Scientist: The target is TonB from Parvularcula, possibly just one domain, and the binder is a nanobody, both numbered sequentially rather than by an antibody scheme.

Target: MISTKKSARASIPAALAAVFLGSVGSSFAMAQEPALVKAVPPEYPRAAERRDLEGEVIVSIVVGDDGSVSSATVVSATPPGIFDTAATRAVQRWKFEPGKPATLTKKIQFKLTG

Starting binder: EVKLVESGGGLVQPGGSLRLSCAASGSSSIFLNMGWYRQTPGKQRDLVADIQYDGETNYGDSVKGRFTISRDNTKNTVYLQMNSLKPEDTAVYYCYGFDSRFKAYWGQGTQVTVSS

Structure prediction before any mutation:
Amino acid sequence: MISTKKSARASIPAALAAVFLGSVGSSFAMAQEPALVKAVPPEYPRAAERRDLEGEVIVSIVVGDDGSVSSATVVSATPPGIFDTAATRAVQRWKFEPGKPATLTKKIQFKLTG
Amino acid sequence: EVKLVESGGGLVQPGGSLRLSCAASGSSSIFLNMGWYRQTPGKQRDLVADIQYDGETNYGDSVKGRFTISRDNTKNTVYLQMNSLKPEDTAVYYCYGFDSRFKAYWGQGTQVTVSS
Repeated sequence: MISTKKSARASIPAALAAVFLGSVGSSFAMAQEPALVKAVPPEYPRAAERRDLEGEVIVSIVVGDDGSVSSATVVSATPPGIFDTAATRAVQRWKFEPGKPATLTKKIQFKLTG
Repeated sequence: EVKLVESGGGLVQPGGSLRLSCAASGSSSIFLNMGWYRQTPGKQRDLVADIQYDGETNYGDSVKGRFTISRDNTKNTVYLQMNSLKPEDTAVYYCYGFDSRFKAYWGQGTQVTVSS
């Protein structure tokens, strides 16, 4: 009993993958990303500043129709637990271009200069 | 490497004025927000003022009407004009900036002392 393996697997995955270059969603991402209109910088945590610690937080940001941030979630933080809250607090106060709701992933970096 | 270069702090009599400057050097990025925080010993760091790239300003309640923030986008420089200074304004003033790549920068601070 030869299963239906050959035509279903070979045809569909390959054809879907190639035609599903609708995965060119990458072109959508560029055209759809709202511009950041009002930025609120994160507060540098005092303990980190005193120790000259620097870091980064990757935040998932849900932007609503009015350009406000409806959700800000830490995806990862380096070092963990140091800059997380500072990043999400700031992001929640950002404003984006209205009319382009989206979910964005942004890396926020904490640098000491001067 | 980005550097925030602060200047203009110092000692001044009550009722006097100072002008702080902070230039961002070493970056071609647009600074979406620039501004000033201050910290007195033993207290939390408080917002003094910030200014968006388009010129929208925000002030802490204790400085409204006395301090004016401005920026020169062609020089990536932010200014703080401090008038009618009071002893309560004595603090270390920190410049900060947030650029279009979502990097937050903090200066080392400059001392402002208001004393008779």

Where is the site?

Colleague: It spans the target's L36 to P42 loop, W94, and the K106 to Q109 strand, continuing to K111 and T113. Nothing here has been made or assayed; all structures and binding effects are predictions.

Scientist: Is F98N with Y105H predicted to be enhancing, neutral or detrimental?

Colleague: Detrimental. In the binder's CDR3, F98 rests against target A39, P41, P42 and W94, and Y105 against target K111 and T113. This candidate has no reliable pose, perhaps because asparagine suits that nonpolar patch poorly.

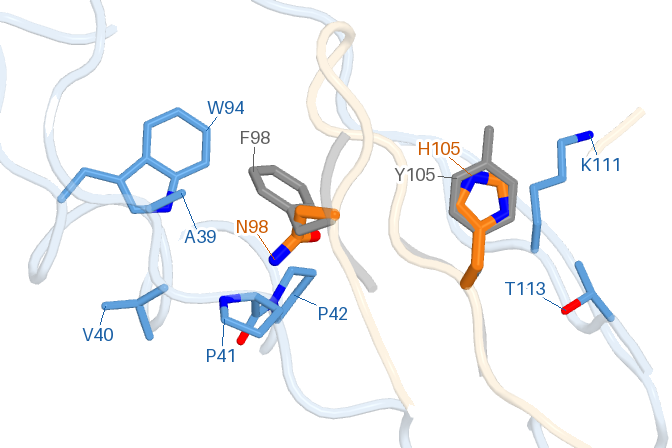
F98N and Y105H near target P42, W94 and T113, with old side chains gray, new ones orange and target residues blue. Here and below, any dashes link polar atoms that lie close in one sampled model; the discussion ignores those that don't recur across predictions.

Scientist: Does N33L with F98Y make the binder stick better?

Colleague: No, predicted binding worsens. N33, in CDR1, hydrogen-bonds to the target's A39 backbone, which leucine's side chain cannot do. The pose is uncertain, and the two effects are inseparable.

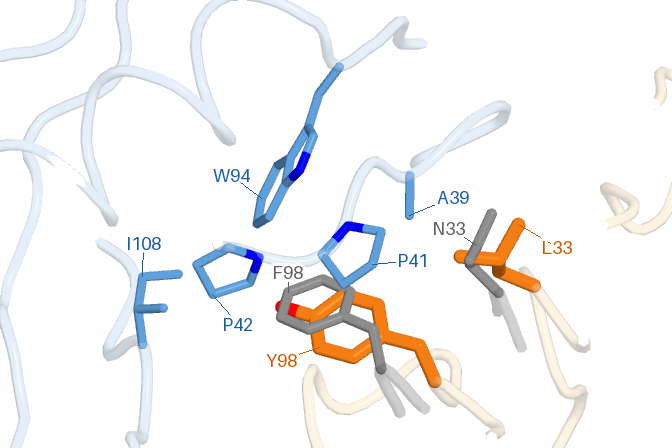
N33L and F98Y near target A39, P41 and W94.

Scientist: If it carried N33Y and R101M, would binding strengthen?

Colleague: No, it is expected to stay about the same. Y33 gives up the hydrogen bond but touches target P41. R101 only grazes target K107, whereas M101 meets target A18. The pose shifts, gaining a hydrogen bond to target R46 and losing F98's proline contacts and F102's backbone bond to target Q109.

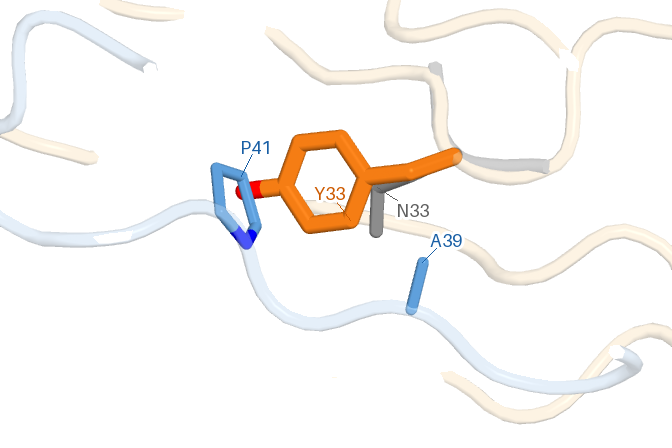
N33Y beside target A39 and P41.

Scientist: Does it bind better with F102Y and K103T?

Colleague: Yes, far better in the prediction, making this the current lead. Like phenylalanine, Y102 lies against target L36, W94, K106 and I108 and pairs backbones with target Q109. T103 retains the contact with target Q109 and adds target K111. Removing a positive charge near target lysines may help, though neither substitution is isolated.

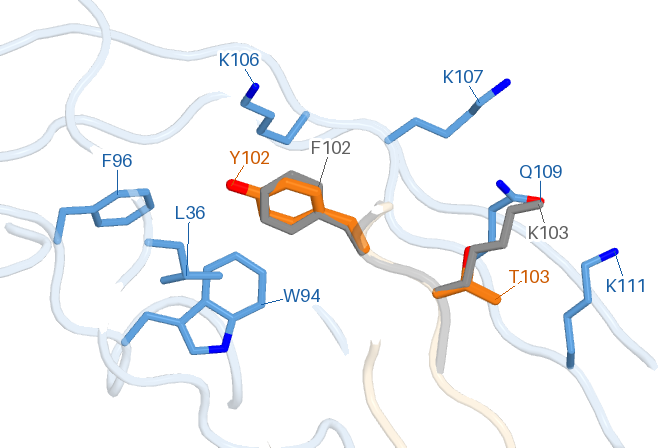
F102Y and K103T near target W94, K106, Q109 and K111.

Scientist: N33L and F98Y on this new lead: keep or toss?

Colleague: Toss; predicted binding falls sharply. Again, leucine cannot supply N33's bond to target A39, and no dependable pose shows where Y98 sits.

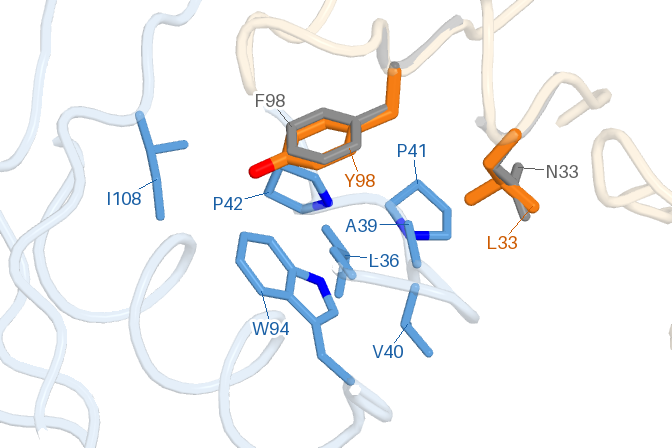
N33L and F98Y near target A39, P42 and W94.

Scientist: How would you classify Y53R with Y105N?

Colleague: Detrimental, by prediction. Position 53, in CDR2, makes no consistent contact either way. N105 loses tyrosine's packing against target K111 and T113, and framework L4 loses its backbone bond to target T113, suggesting this end loosens.

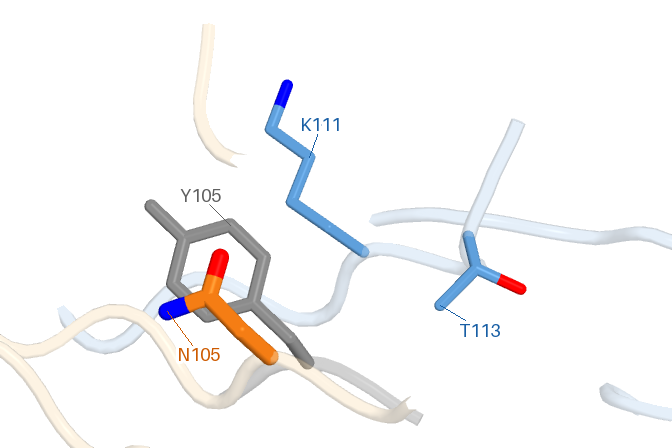
Y105N near target K111 and T113.

Scientist: Do N33F and D54G improve its grip?

Colleague: No, modelled binding gets worse. F33 exchanges the hydrogen bond to target A39 for contact with target P41, plausibly a poor trade. Position 54, in CDR2, has no lasting contact before or after.

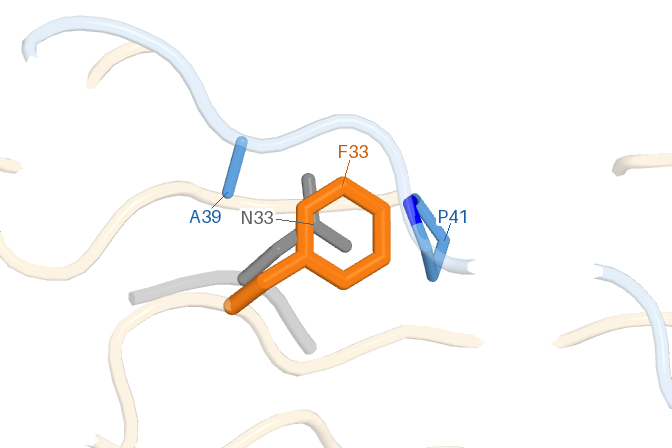
N33F beside target A39 and P41.

Scientist: Would F98L with T103E strengthen binding?

Colleague: No, it is predicted to weaken greatly, leaving no trustworthy pose. Leucine lacks the flat ring that meets target P42 and W94, while glutamate brings charge where T103 touches target Q109 and K111. Either could matter.

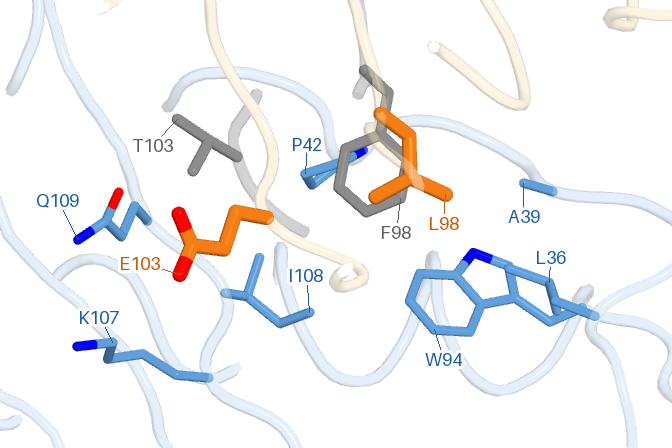
F98L and T103E near target P42, W94 and Q109.

Scientist: Is binding better with Y96W and F98V?

Colleague: No, far worse as computed. W96, in CDR3, extends tyrosine's contact with target P41 to target A39 and V40, but V98 only brushes target A39, losing target P42 and W94. More bulk nearby apparently cannot replace the ring at 98.

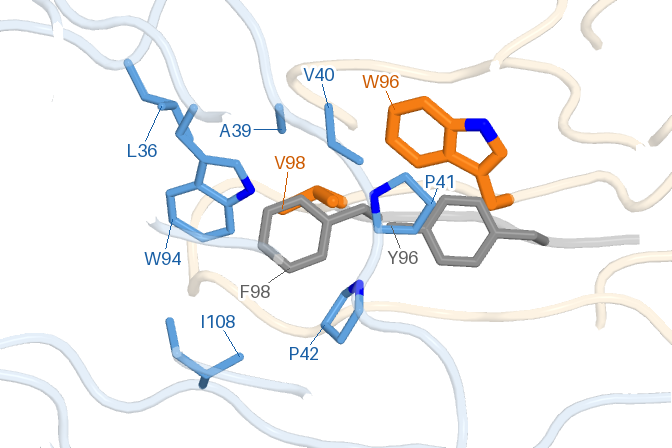
Y96W and F98V near target A39, P41 and W94.

Scientist: Keep or toss D54G with F98Y?

Colleague: Keep; predicted binding improves, and this becomes the current lead. Y98 holds target A39, P42 and W94 and adds target V40 and P41, while G54 still makes no steady contact. The pose shifts: R101 gains a backbone bond to target Q109, while L4's bond and salt bridges to target E49 and K38 disappear. Tyrosine is evidently tolerated, which casts suspicion on N33L in the earlier pairings.

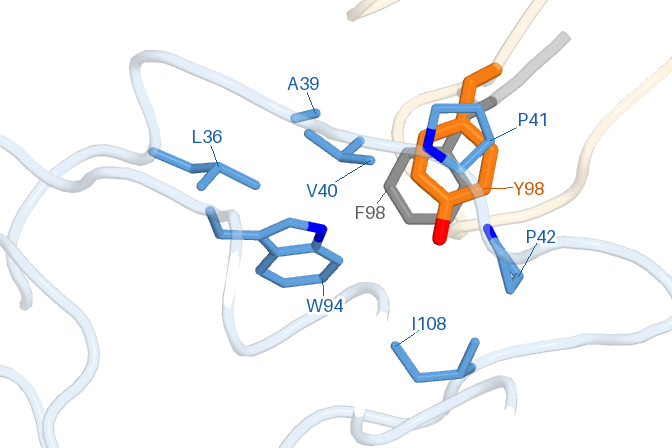
F98Y against target A39 to P42 and W94.

Scientist: Is Y98Q with Y102M enhancing, neutral or detrimental?

Colleague: Strongly detrimental, in the prediction. Both rings that contact target W94 give way to flexible chains, which probably cover it less well, though the pose is too uncertain to tell.

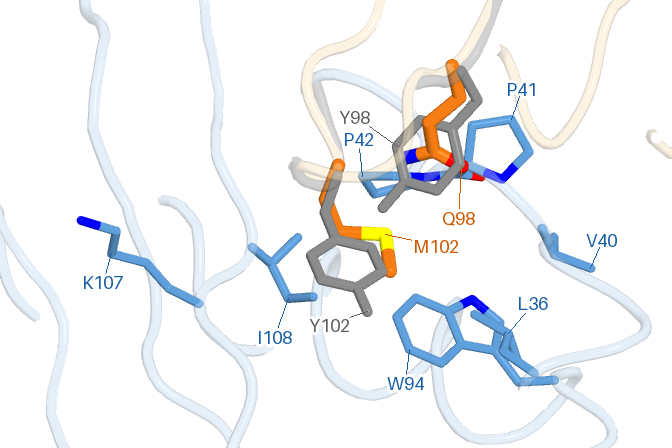
Y98Q and Y102M near target P42, W94 and I108.

Scientist: Do N33S and R101T make it hold more tightly?

Colleague: Yes, predicted binding improves, so both enter the current lead. S33 preserves the hydrogen bond to target A39, and T101 the backbone bond to target Q109. Smaller side chains may cost less to immobilize, but the unchanged contacts don't explain the gain.

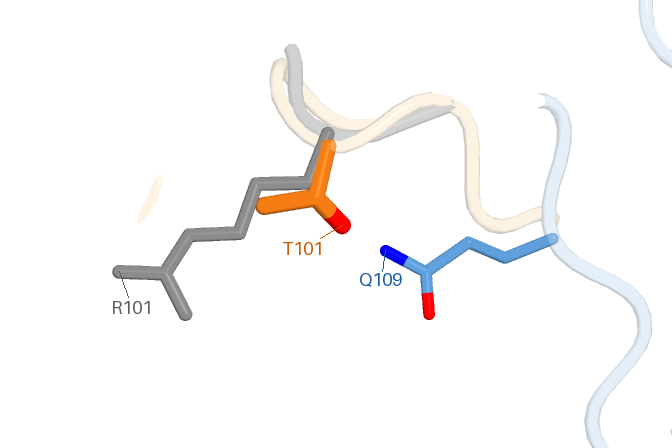
R101T beside target Q109.

Scientist: With Y96N and Y105H, would binding get stronger?

Colleague: No, it is expected to weaken considerably. Y96 leans on target P41 and Y105 on target T113; neither smaller, polar replacement maintains a contact.

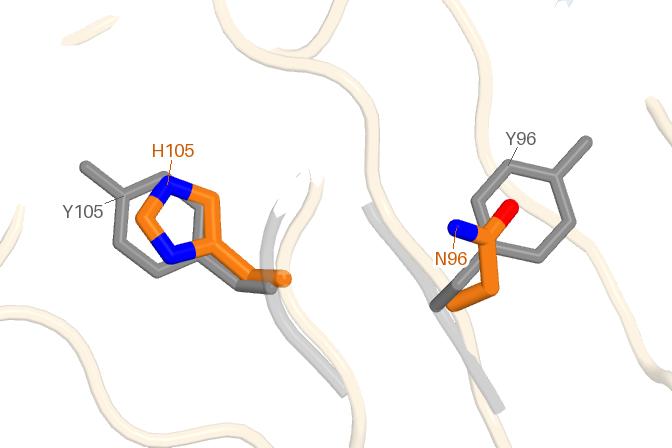
Y96N and Y105H, with no target residue close enough to draw.

Scientist: Does it bind better with S33E and Y102F?

Colleague: No, much worse by prediction, without a credible pose. Y102 now hydrogen-bonds to target K106, and phenylalanine has no hydroxyl to offer. Still, F102 is accommodated in the starting binder, so placing a charge beside the target's A39 backbone may be the larger problem.

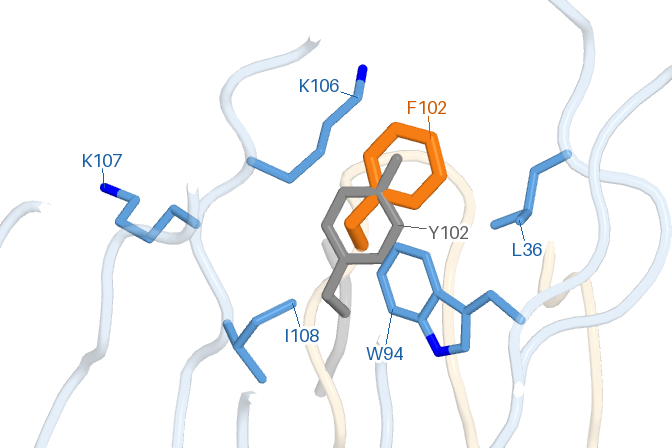
Y102F near target W94, K106 and I108.

Scientist: T103L with Y105S: keep or toss?

Colleague: Either; predicted binding hardly changes, and the current lead stays. L103 adds target Q109 to threonine's contact with target K111, and Y102 reaches target K107, but S105 scarcely meets target T113. Gains and losses may cancel.

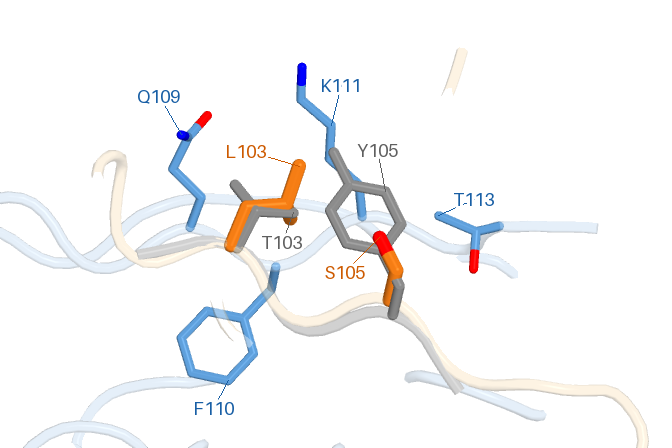
T103L and Y105S near target Q109, K111 and T113.

Scientist: How would you classify Y98V with Y105F?

Colleague: Predicted to be severely detrimental, with no convincing pose. F105 retains a ring, whereas valine seems too short to span target A39 to P42 and W94, as with the previous V98.

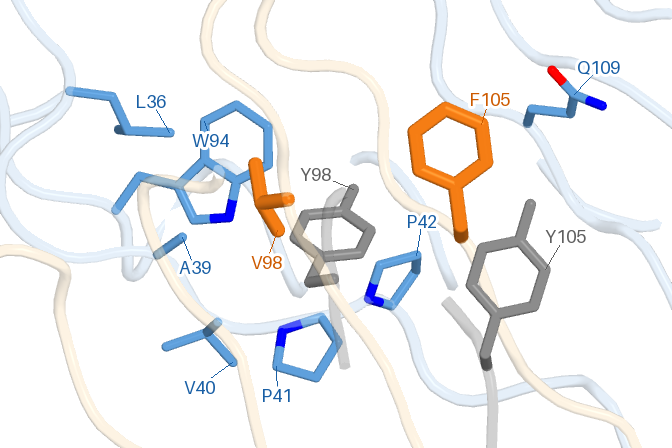
Y98V and Y105F, with target P41, P42 and W94.

Scientist: Do Y102R and T103R help it stick?

Colleague: No, computed binding is far worse. The original residues contact target K106 and K111, so two arginines could be repelled, and the ring against target W94 is gone. Without a settled pose, that remains inference.

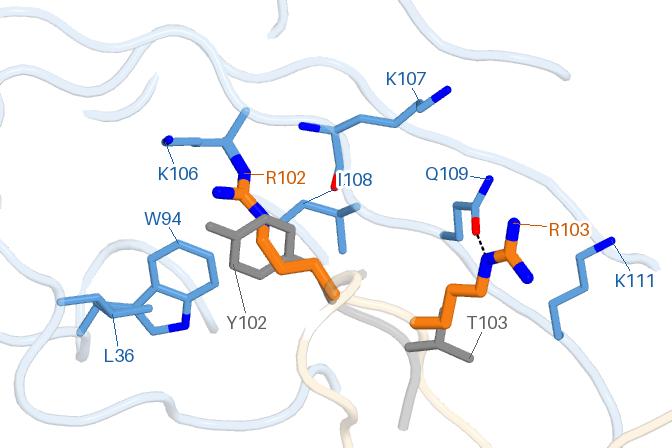
Y102R and T103R near target W94, K106 and K111.

Scientist: Would S33I with Y102E strengthen binding?

Colleague: No, it is predicted to weaken drastically, and the pose is unreliable. Isoleucine cannot make serine's bond to target A39. Glutamate might attract target K106, but seems ill suited to target W94 and I108.

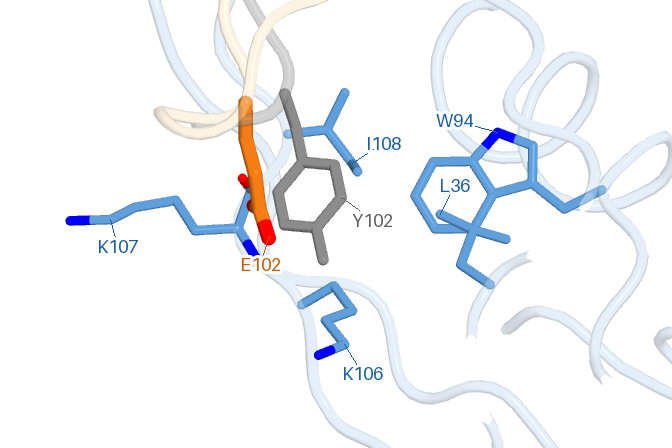
Y102E near target W94, K106 and I108.

Scientist: Which candidate is best overall?

Colleague: The one carrying N33S, D54G, F98Y, R101T, F102Y and K103T. Its interface is confidently modelled, and its predicted binding far exceeds the starting binder's.

Final binder: EVKLVESGGGLVQPGGSLRLSCAASGSSSIFLSMGWYRQTPGKQRDLVADIQYGGETNYGDSVKGRFTISRDNTKNTVYLQMNSLKPEDTAVYYCYGYDSTYTAYWGQGTQVTVSS

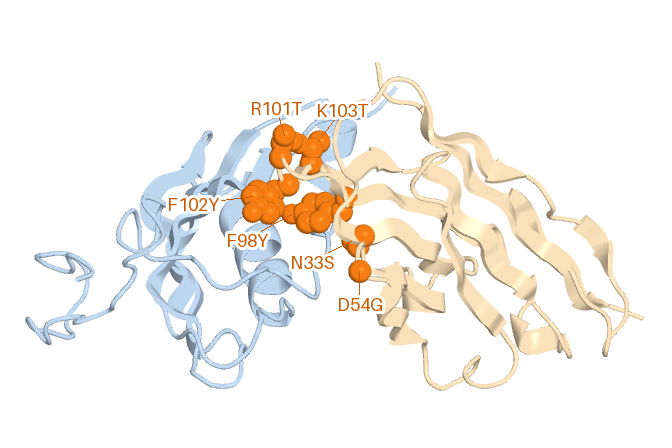
The final complex, with the target pale blue, the binder pale orange and changed side chains as orange spheres.

Scientist: What does this target want from a binder?

Colleague: The predictions favor aromatic rings at binder positions 98 and 102, tyrosines in the best design, covering target A39 to P42, W94 and I108. They favor a small, neutral hydrogen-bonding residue at 33, with binder L32 and Q52 also engaging target A39, and backbone bonds from 101 and 102 to target Q109. Threonine or leucine suits 103, while Y96 and Y105 cover target P41 and T113, the latter appearing more negotiable.

They disfavor nonaromatic residues at 98 or 102, aliphatic or acidic ones at 33, and glutamate or arginine at 103. Because substitutions come in pairs, each individual preference remains an inference.